Client: This site on a DUF2508 domain-containing protein from Bacillota mixes greasy and aromatic side chains with charged ones, mostly on helices. How does a minibinder cover the former without burying the latter unpaired?

The target is: MVSGLMENEREKNHSAEMSLPESIEQARREWQDAQDYYNTVTDKDLIDHAAYMIQAAEKKYIYLMKRARAEGIVNSKYTTSEH

The starting binder, 63 residues long, is: SPEERQIERSIRLNRKIIRSSREILANQPGLSKESYEDLIDIIEGGSKDVEELERRLRELRAQ

Backbone model:
Amino acid sequence: MVSGLMENEREKNHSAEMSLPESIEQARREWQDAQDYYNTVTDKDLIDHAAYMIQAAEKKYIYLMKRARAEGIVNSKYTTSEH
Amino acid sequence: SPEERQIERSIRLNRKIIRSSREILANQPGLSKESYEDLIDIIEGGSKDVEELERRLRELRAQ
């Protein structure tokens, strides 16, 4: 069980800031939501807006993946013995 | 050990990222050239990272 102190700080940080793995999962879900919106829109003027929303969501997802690599969460450089 | 657990978490995260990135490439029409190239780089880099992490994990377990 994760300590209750960490869970409480995480709840507070969730309202202001999320962990990187949580932000990646949220970005993936937002990307899915944007695709769903695009698939349901019937107004030709809104189709371009919906496409922009998909593009913005994929850019956010890609940014967070690049950040995860730079911070070493997924990079073997930080998880192997260097010294 | 703490190092083994960290390596295992990193492998799991890398594999999830690779799978999600491949699904985007397969299913998302209209990707920009930049996004397409970024996803390829993420998949290739993540695959190399998993190979290195698996090798390190084997080394730690063989001590």

Consultant: We can weigh each set of swaps against the baseline, the best design up to that point. All the structures and binding effects come from prediction, and none from laboratory measurement.

Client: Assess whether the binder swaps E3R, Q6H and S35N damage binding.

Consultant: They do; predicted binding suffers. In helix 1, E3 only grazes the target's tail and Q6 has no stable partner, while S35 in helix 2 hydrogen-bonds to target E58 and K59. The variant has no reliable pose, so contacts can't identify a culprit. The baseline stays.

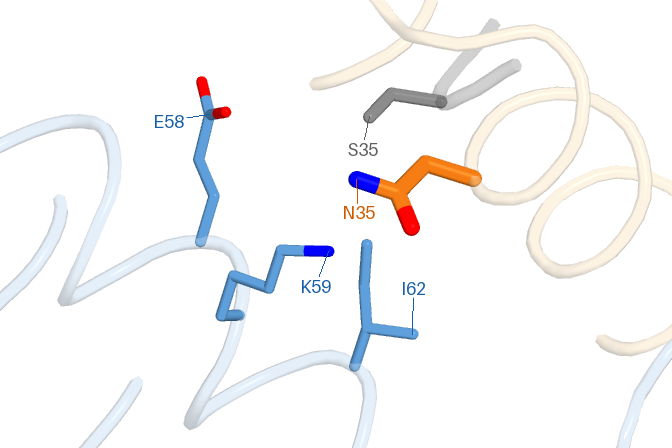
S35N beside target E58, K59 and I62, with the old side chain gray, the new one orange and the target's residues blue. These views use one predicted model apiece and draw its polar contacts as dashes; the discussion ignores those that don't recur across predictions.

Client: Might L31H, G46D and L53H be expected to give poorer binding?

Consultant: No; predicted binding is similar. In a shifted pose, H31 in the binder's loop hydrogen-bonds to target E58, where leucine packs in the baseline. In helix 2, D46 gains a salt bridge to target R69, while H53 loses the contact with target S76. Gains and losses may cancel, and the swaps aren't kept.

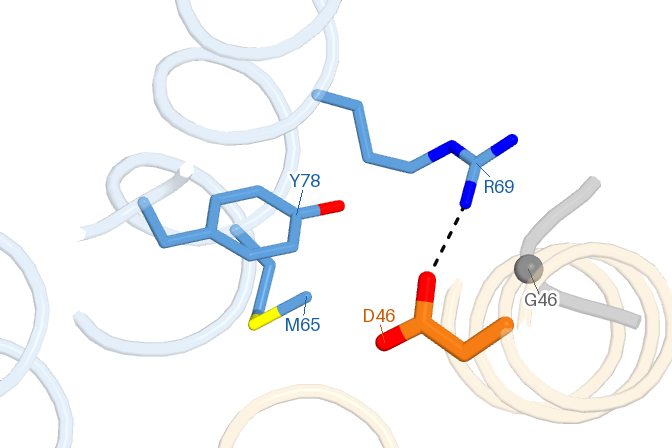
G46D with target M65, R69 and Y78.

Client: Is S21K, S32F and L39M an improvement over the baseline?

Consultant: No, it's a predicted step backward. Binder S21 and S32 start out merely brushing the target, whereas L39 rests against target I62. All three swaps lengthen a side chain, but without a trustworthy pose, crowding is only a guess.

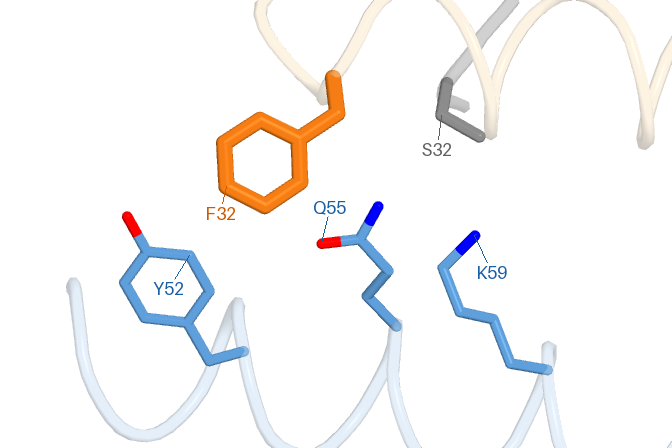
S32F with target Y52, Q55 and K59.

Client: What do I7L, S21L and D49N do to binding?

Consultant: They weaken predicted binding, leaving no dependable pose. Binder I7 and S21 are marginal contacts, but D49 in helix 2 forms a salt bridge with target R69. Asparagine has a similar shape without the charge, which may contribute to the loss.

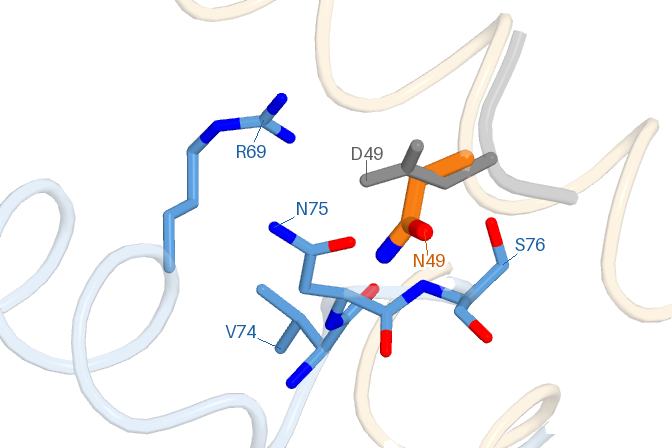
D49N laid onto the earlier design's pose, with target R69, V74, N75 and S76.

Client: Assess whether S21E, S32E and L53I damage binding.

Consultant: They do; modelled binding suffers. Acids replace binder serines near target Y61 and near target E58 and K59, and isoleucine replaces the leucine lying against target S76. Target E58 might repel the new E32, but the variant's placement is too uncertain to say.

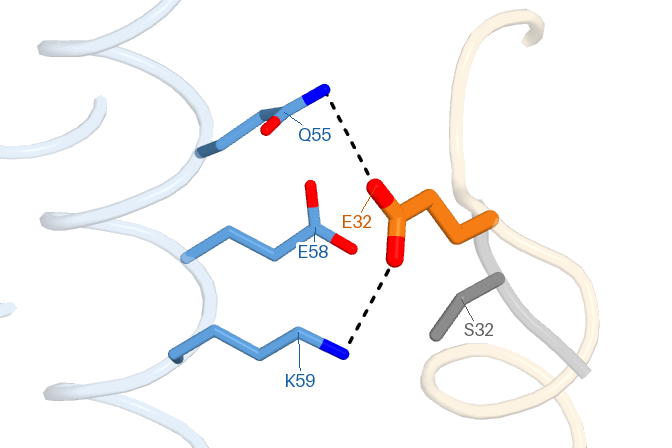
S32E with target Q55, E58 and K59.

Client: Might E3A, S10Q and D49S make a poorer binder?

Consultant: Yes, poorer binding is expected. Binder E3 is peripheral, but S10 hydrogen-bonds to the backbone of target I73, and D49S removes the charge that pairs with target R69. No convincing pose emerges to separate these effects.

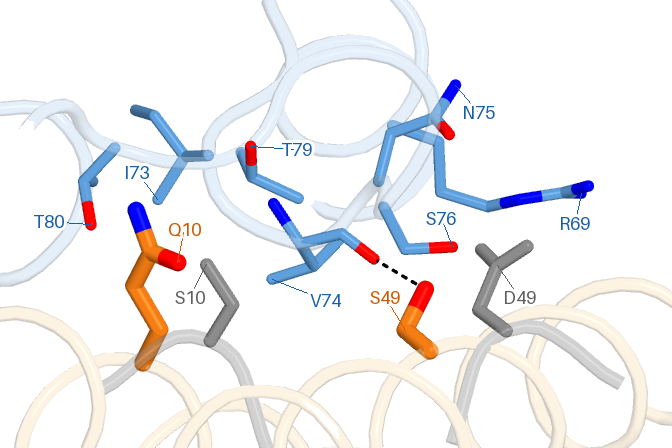
D49S and S10Q with target R69, I73, V74 and N75.

Client: Does S20Y, N27R and S35N improve on the baseline?

Consultant: Yes, it's a large predicted improvement. In helix 1, S20 only skims target R28 and Y61, whereas Y20 lies against target I24, E25, R28 and Y61 and hydrogen-bonds to E25. Tyrosine plausibly suits this mixed patch because its ring covers surface while its hydroxyl can satisfy a polar partner. R27 reaches target W31, which asparagine doesn't steadily touch. N35 keeps the hydrogen bonds to target E58 and K59 and adds packing against I62.

The pose also shifts, pairing binder E23 with target R28. No single swap can take the credit, and all three enter the new baseline.

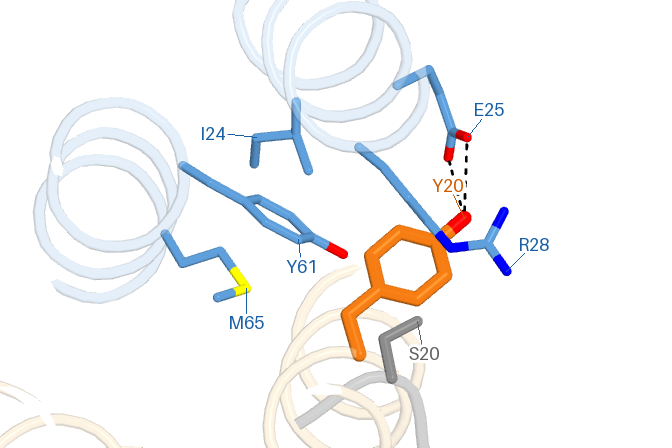
S20Y with target I24, E25, R28, Y61 and M65.

Client: What do K16N, I24T and L31Y do to binding?

Consultant: They greatly weaken it in the prediction, and no credible pose remains. K16N removes the charge that pairs with target E25. I24T puts a smaller, polar group where isoleucine meets target W31 and Y61, and L31Y enlarges the loop residue against target E58. Any of these could matter.

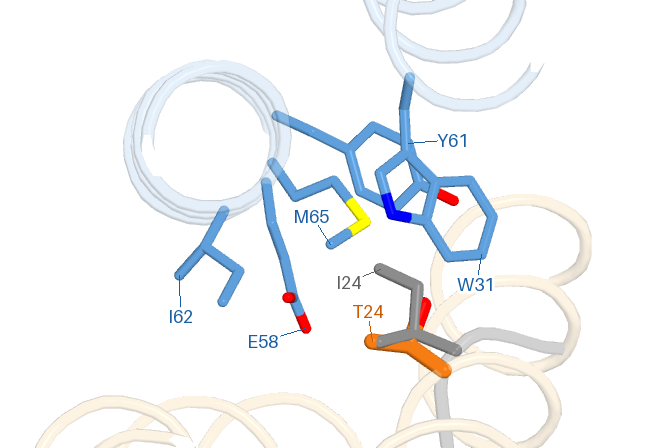
Binder I24T with target W31, E58 and Y61.

Client: Assess whether L13V, L39F and G45L damage binding.

Consultant: They do; predicted binding suffers badly. Binder V13 still touches target P21, and F39 reaches target Y61 as well as I62. L45 leans on target R69, replacing glycine's backbone hydrogen bond to it. Meanwhile binder I17, Y20 and E23 each lose some packing, so added bulk on helix 2 may unsettle helix 1.

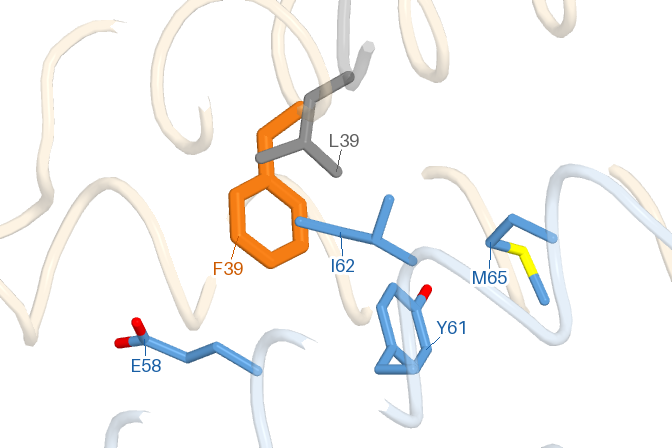
L39F with target Y61, I62 and M65.

Client: Might the L13M, I42W and L53S variant bind more poorly?

Consultant: Yes, far poorer binding is expected. In the baseline, binder L13 touches target P21, I42 sits against target K66, and L53 has no lasting contact. Tryptophan may be too large for position 42, though there is no reliable pose to confirm that.

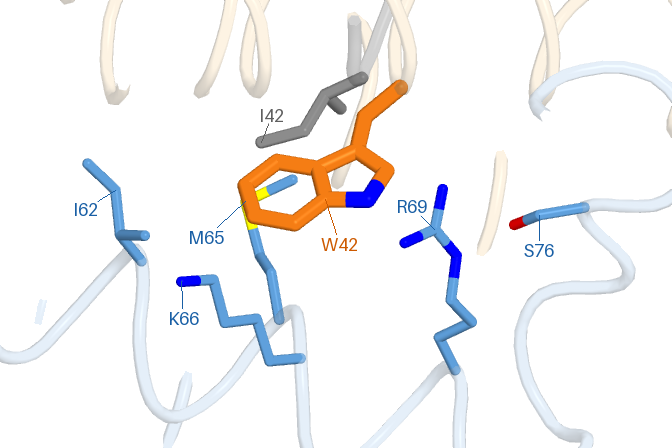
I42W with target I62, M65, K66 and R69.

Client: Is E23R, G45K and D49S an improvement?

Consultant: No, the prediction is a step backward. Binder E23 pairs with target R28 and rests on W31; in the shifted pose, R23 hydrogen-bonds to target Q32 but brings positive charge close to R28. At target R69, K45 trades a backbone hydrogen bond for packing, and S49 trades a salt bridge for a hydrogen bond. Both target arginines lose these acidic partners, a likely cost.

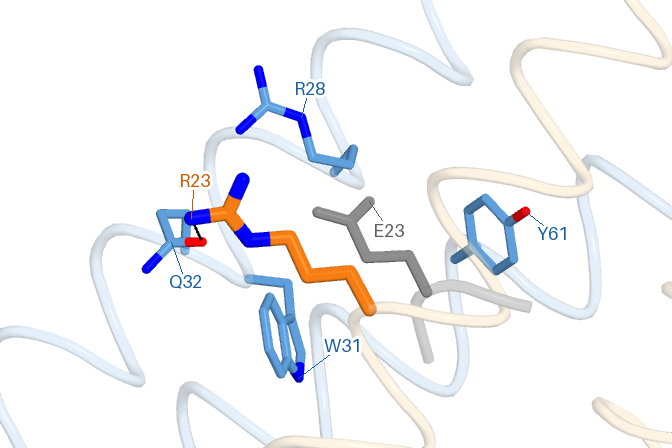
E23R with target R28, W31 and Q32.

Client: What do E23I, L39M and D49E do to binding?

Consultant: They sharply weaken modelled binding. Binder I23 keeps contact with target W31 but cannot form the salt bridge to R28, and M39 touches target Y61 in addition to I62. E49 lies against target N75 instead of pairing with R69, so retaining the charge doesn't guarantee the bridge. The pose shifts, and binder K16 also loses its bridge to target E25.

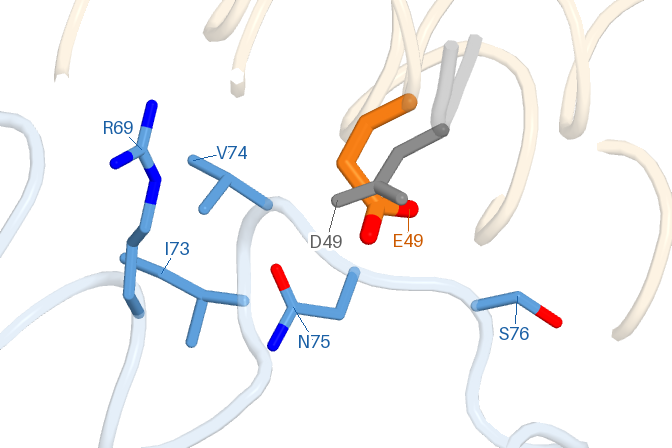
D49E with target R69, I73 and N75.

Client: Assess whether K16Y, G45A and D49K damage binding.

Consultant: They do; computed binding suffers severely. The swaps remove the charges that pair with target E25 and R69, and add a methyl to the glycine whose backbone bonds to R69. That arginine could also repel binder K49, although the variant has no well-defined pose.

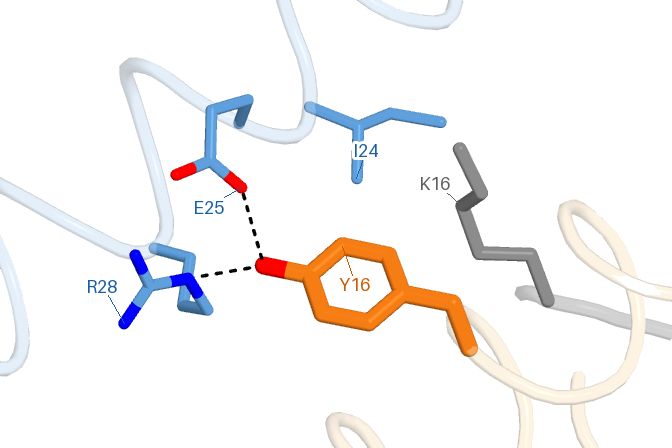
K16Y with target I24, E25 and R28.

Client: Might I17L, I24V and L39V be expected to bind more poorly?

Consultant: No; similar binding is expected. Binder L17 keeps target M65 and A68 while exchanging target I24 for R69. V24 holds target W31 and Y61 and adds E58, and V39 stays against target I62. These positions seem to tolerate modest reshaping of a hydrophobic side chain. The baseline is unchanged.

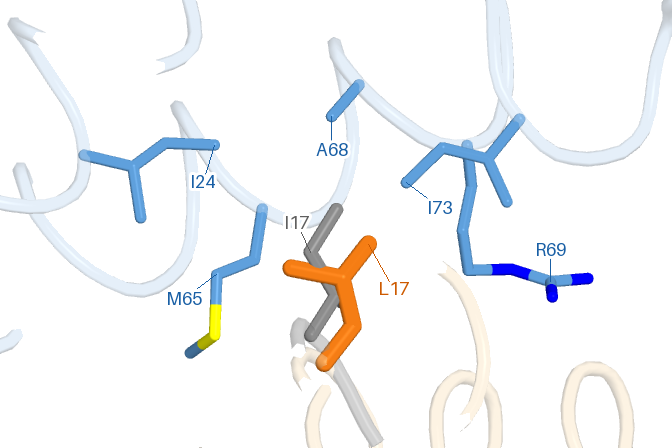
I17L with target I24, M65, A68 and R69.

Client: Is K16R, N35Q and D49Y an improvement over the baseline?

Consultant: No, it's predicted to be a long step backward. Binder R16 preserves the bridge to target E25. Glutamine at binder position 35 still touches target I62 but loses the hydrogen bonds to E58 and K59, and Y49 leaves target R69 and I73 for N75. The pose shifts, and those lost polar pairings are plausible causes of the decline.

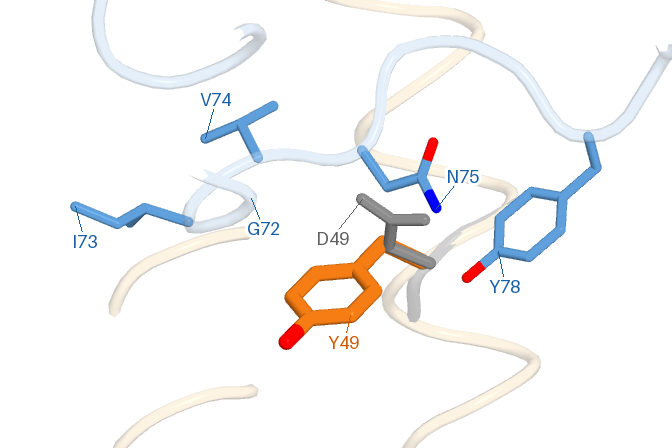
D49Y, with the old binder laid onto the new pose, beside target I73, V74 and N75.

Client: What do Q28R, L31I and I42L do to binding?

Consultant: They strengthen predicted binding. In the loop, binder Q28 hydrogen-bonds to target Q35; the arginine replacing it lies along target W31, I54 and E58 and forms a salt bridge with E58. A long chain with a charged tip seems well suited to a greasy patch beside an acid. I31 keeps the loop's contact with target E58. In helix 2, I42 meets only target K66, whereas L42 spans M65, K66 and R69. The swaps share the credit and become the baseline.

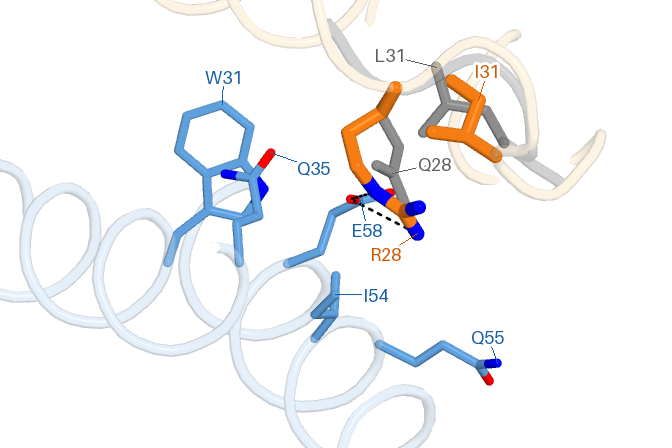
Q28R and L31I with target W31, Q35, I54 and E58.

Client: Assess whether S10A, I17E and S21A damage binding.

Consultant: They do; predicted binding suffers greatly. Binder position 10 goes from grazing target G72 to resting on Y78, and position 21 stays marginal. E17 keeps target M65 and makes a backbone hydrogen bond to Y61, but loses isoleucine's contact with A68. The pose shifts, and binder Y20 loses its hold on target I24 and E25. Placing a charge on a hydrophobic patch is a likely cause.

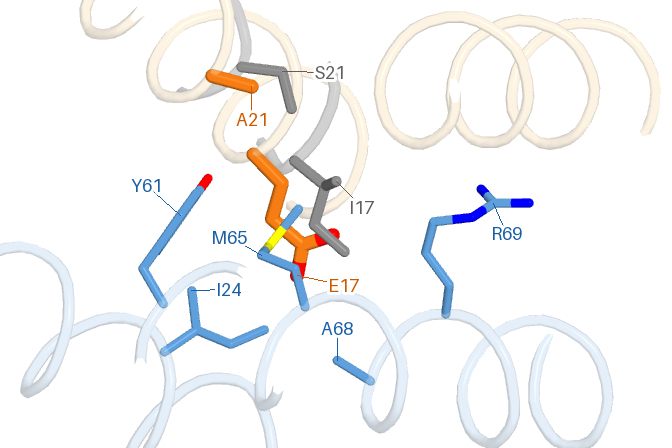
I17E and S21A with target Y61, M65 and A68.

Client: Might L13I, I31P and L39A give poorer binding?

Consultant: No; modelled binding is about the same. Binder position 13 still only brushes target A68, P31 loosens the contact with target E58, and A39 loses target I62. Binder R28 gives up its bridge to target E58, but binder R27 takes it over and binder I24 reaches target I62, which may compensate. The swaps aren't kept.

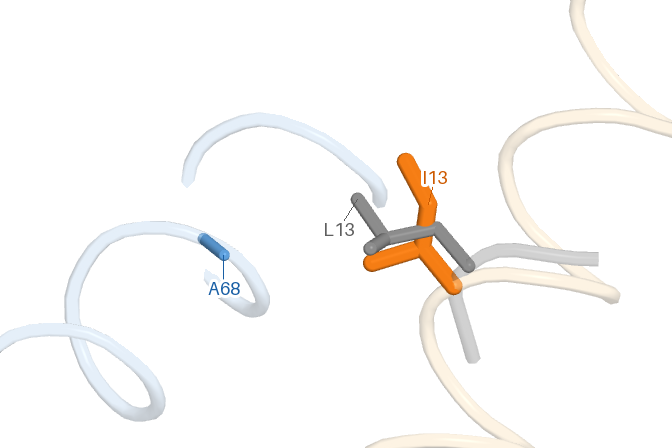
L13I with target A68.

Client: Which design comes out best overall?

Consultant: The one carrying S20Y, N27R, Q28R, L31I, S35N and I42L. It has a confidently modelled interface and is predicted to bind far better than the start.

Its sequence is: SPEERQIERSIRLNRKIIRYSREILARRPGISKENYEDLIDLIEGGSKDVEELERRLRELRAQ

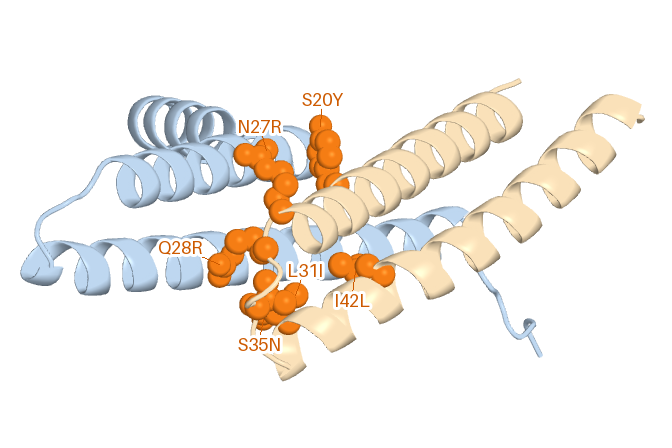
The whole final complex, with the target pale blue, the binder pale orange and the side chains that differ from the start as orange spheres.

Client: What does this target want from a binder?

Consultant: The predictions favor a hydrophobic center bordered by matched charges, though the swaps come in groups, so each preference is an inference. On helix 1, they favor tyrosine at 20 against target E25, R28 and Y61, aliphatic side chains at 17 and 24 for target M65, A68 and W31, and arginine at 27 over W31. In the loop, arginine at 28 complements target E58, while position 31 is more forgiving. On helix 2, they favor asparagine at 35 for target K59 and I62, and leucine at 42 across target M65, K66 and R69.

Around that center, binder K16, E23, E34, D38 and D49 pair with target E25, R28, K59, K66 and R69, respectively. Every variant replacing binder K16, E23, G45 or D49 is predicted to bind worse, so those are best left alone. The predictions also argue against polar side chains at 17 or 24, anything longer or bulkier than leucine at 39 or 42, and positive charges facing the target's arginines.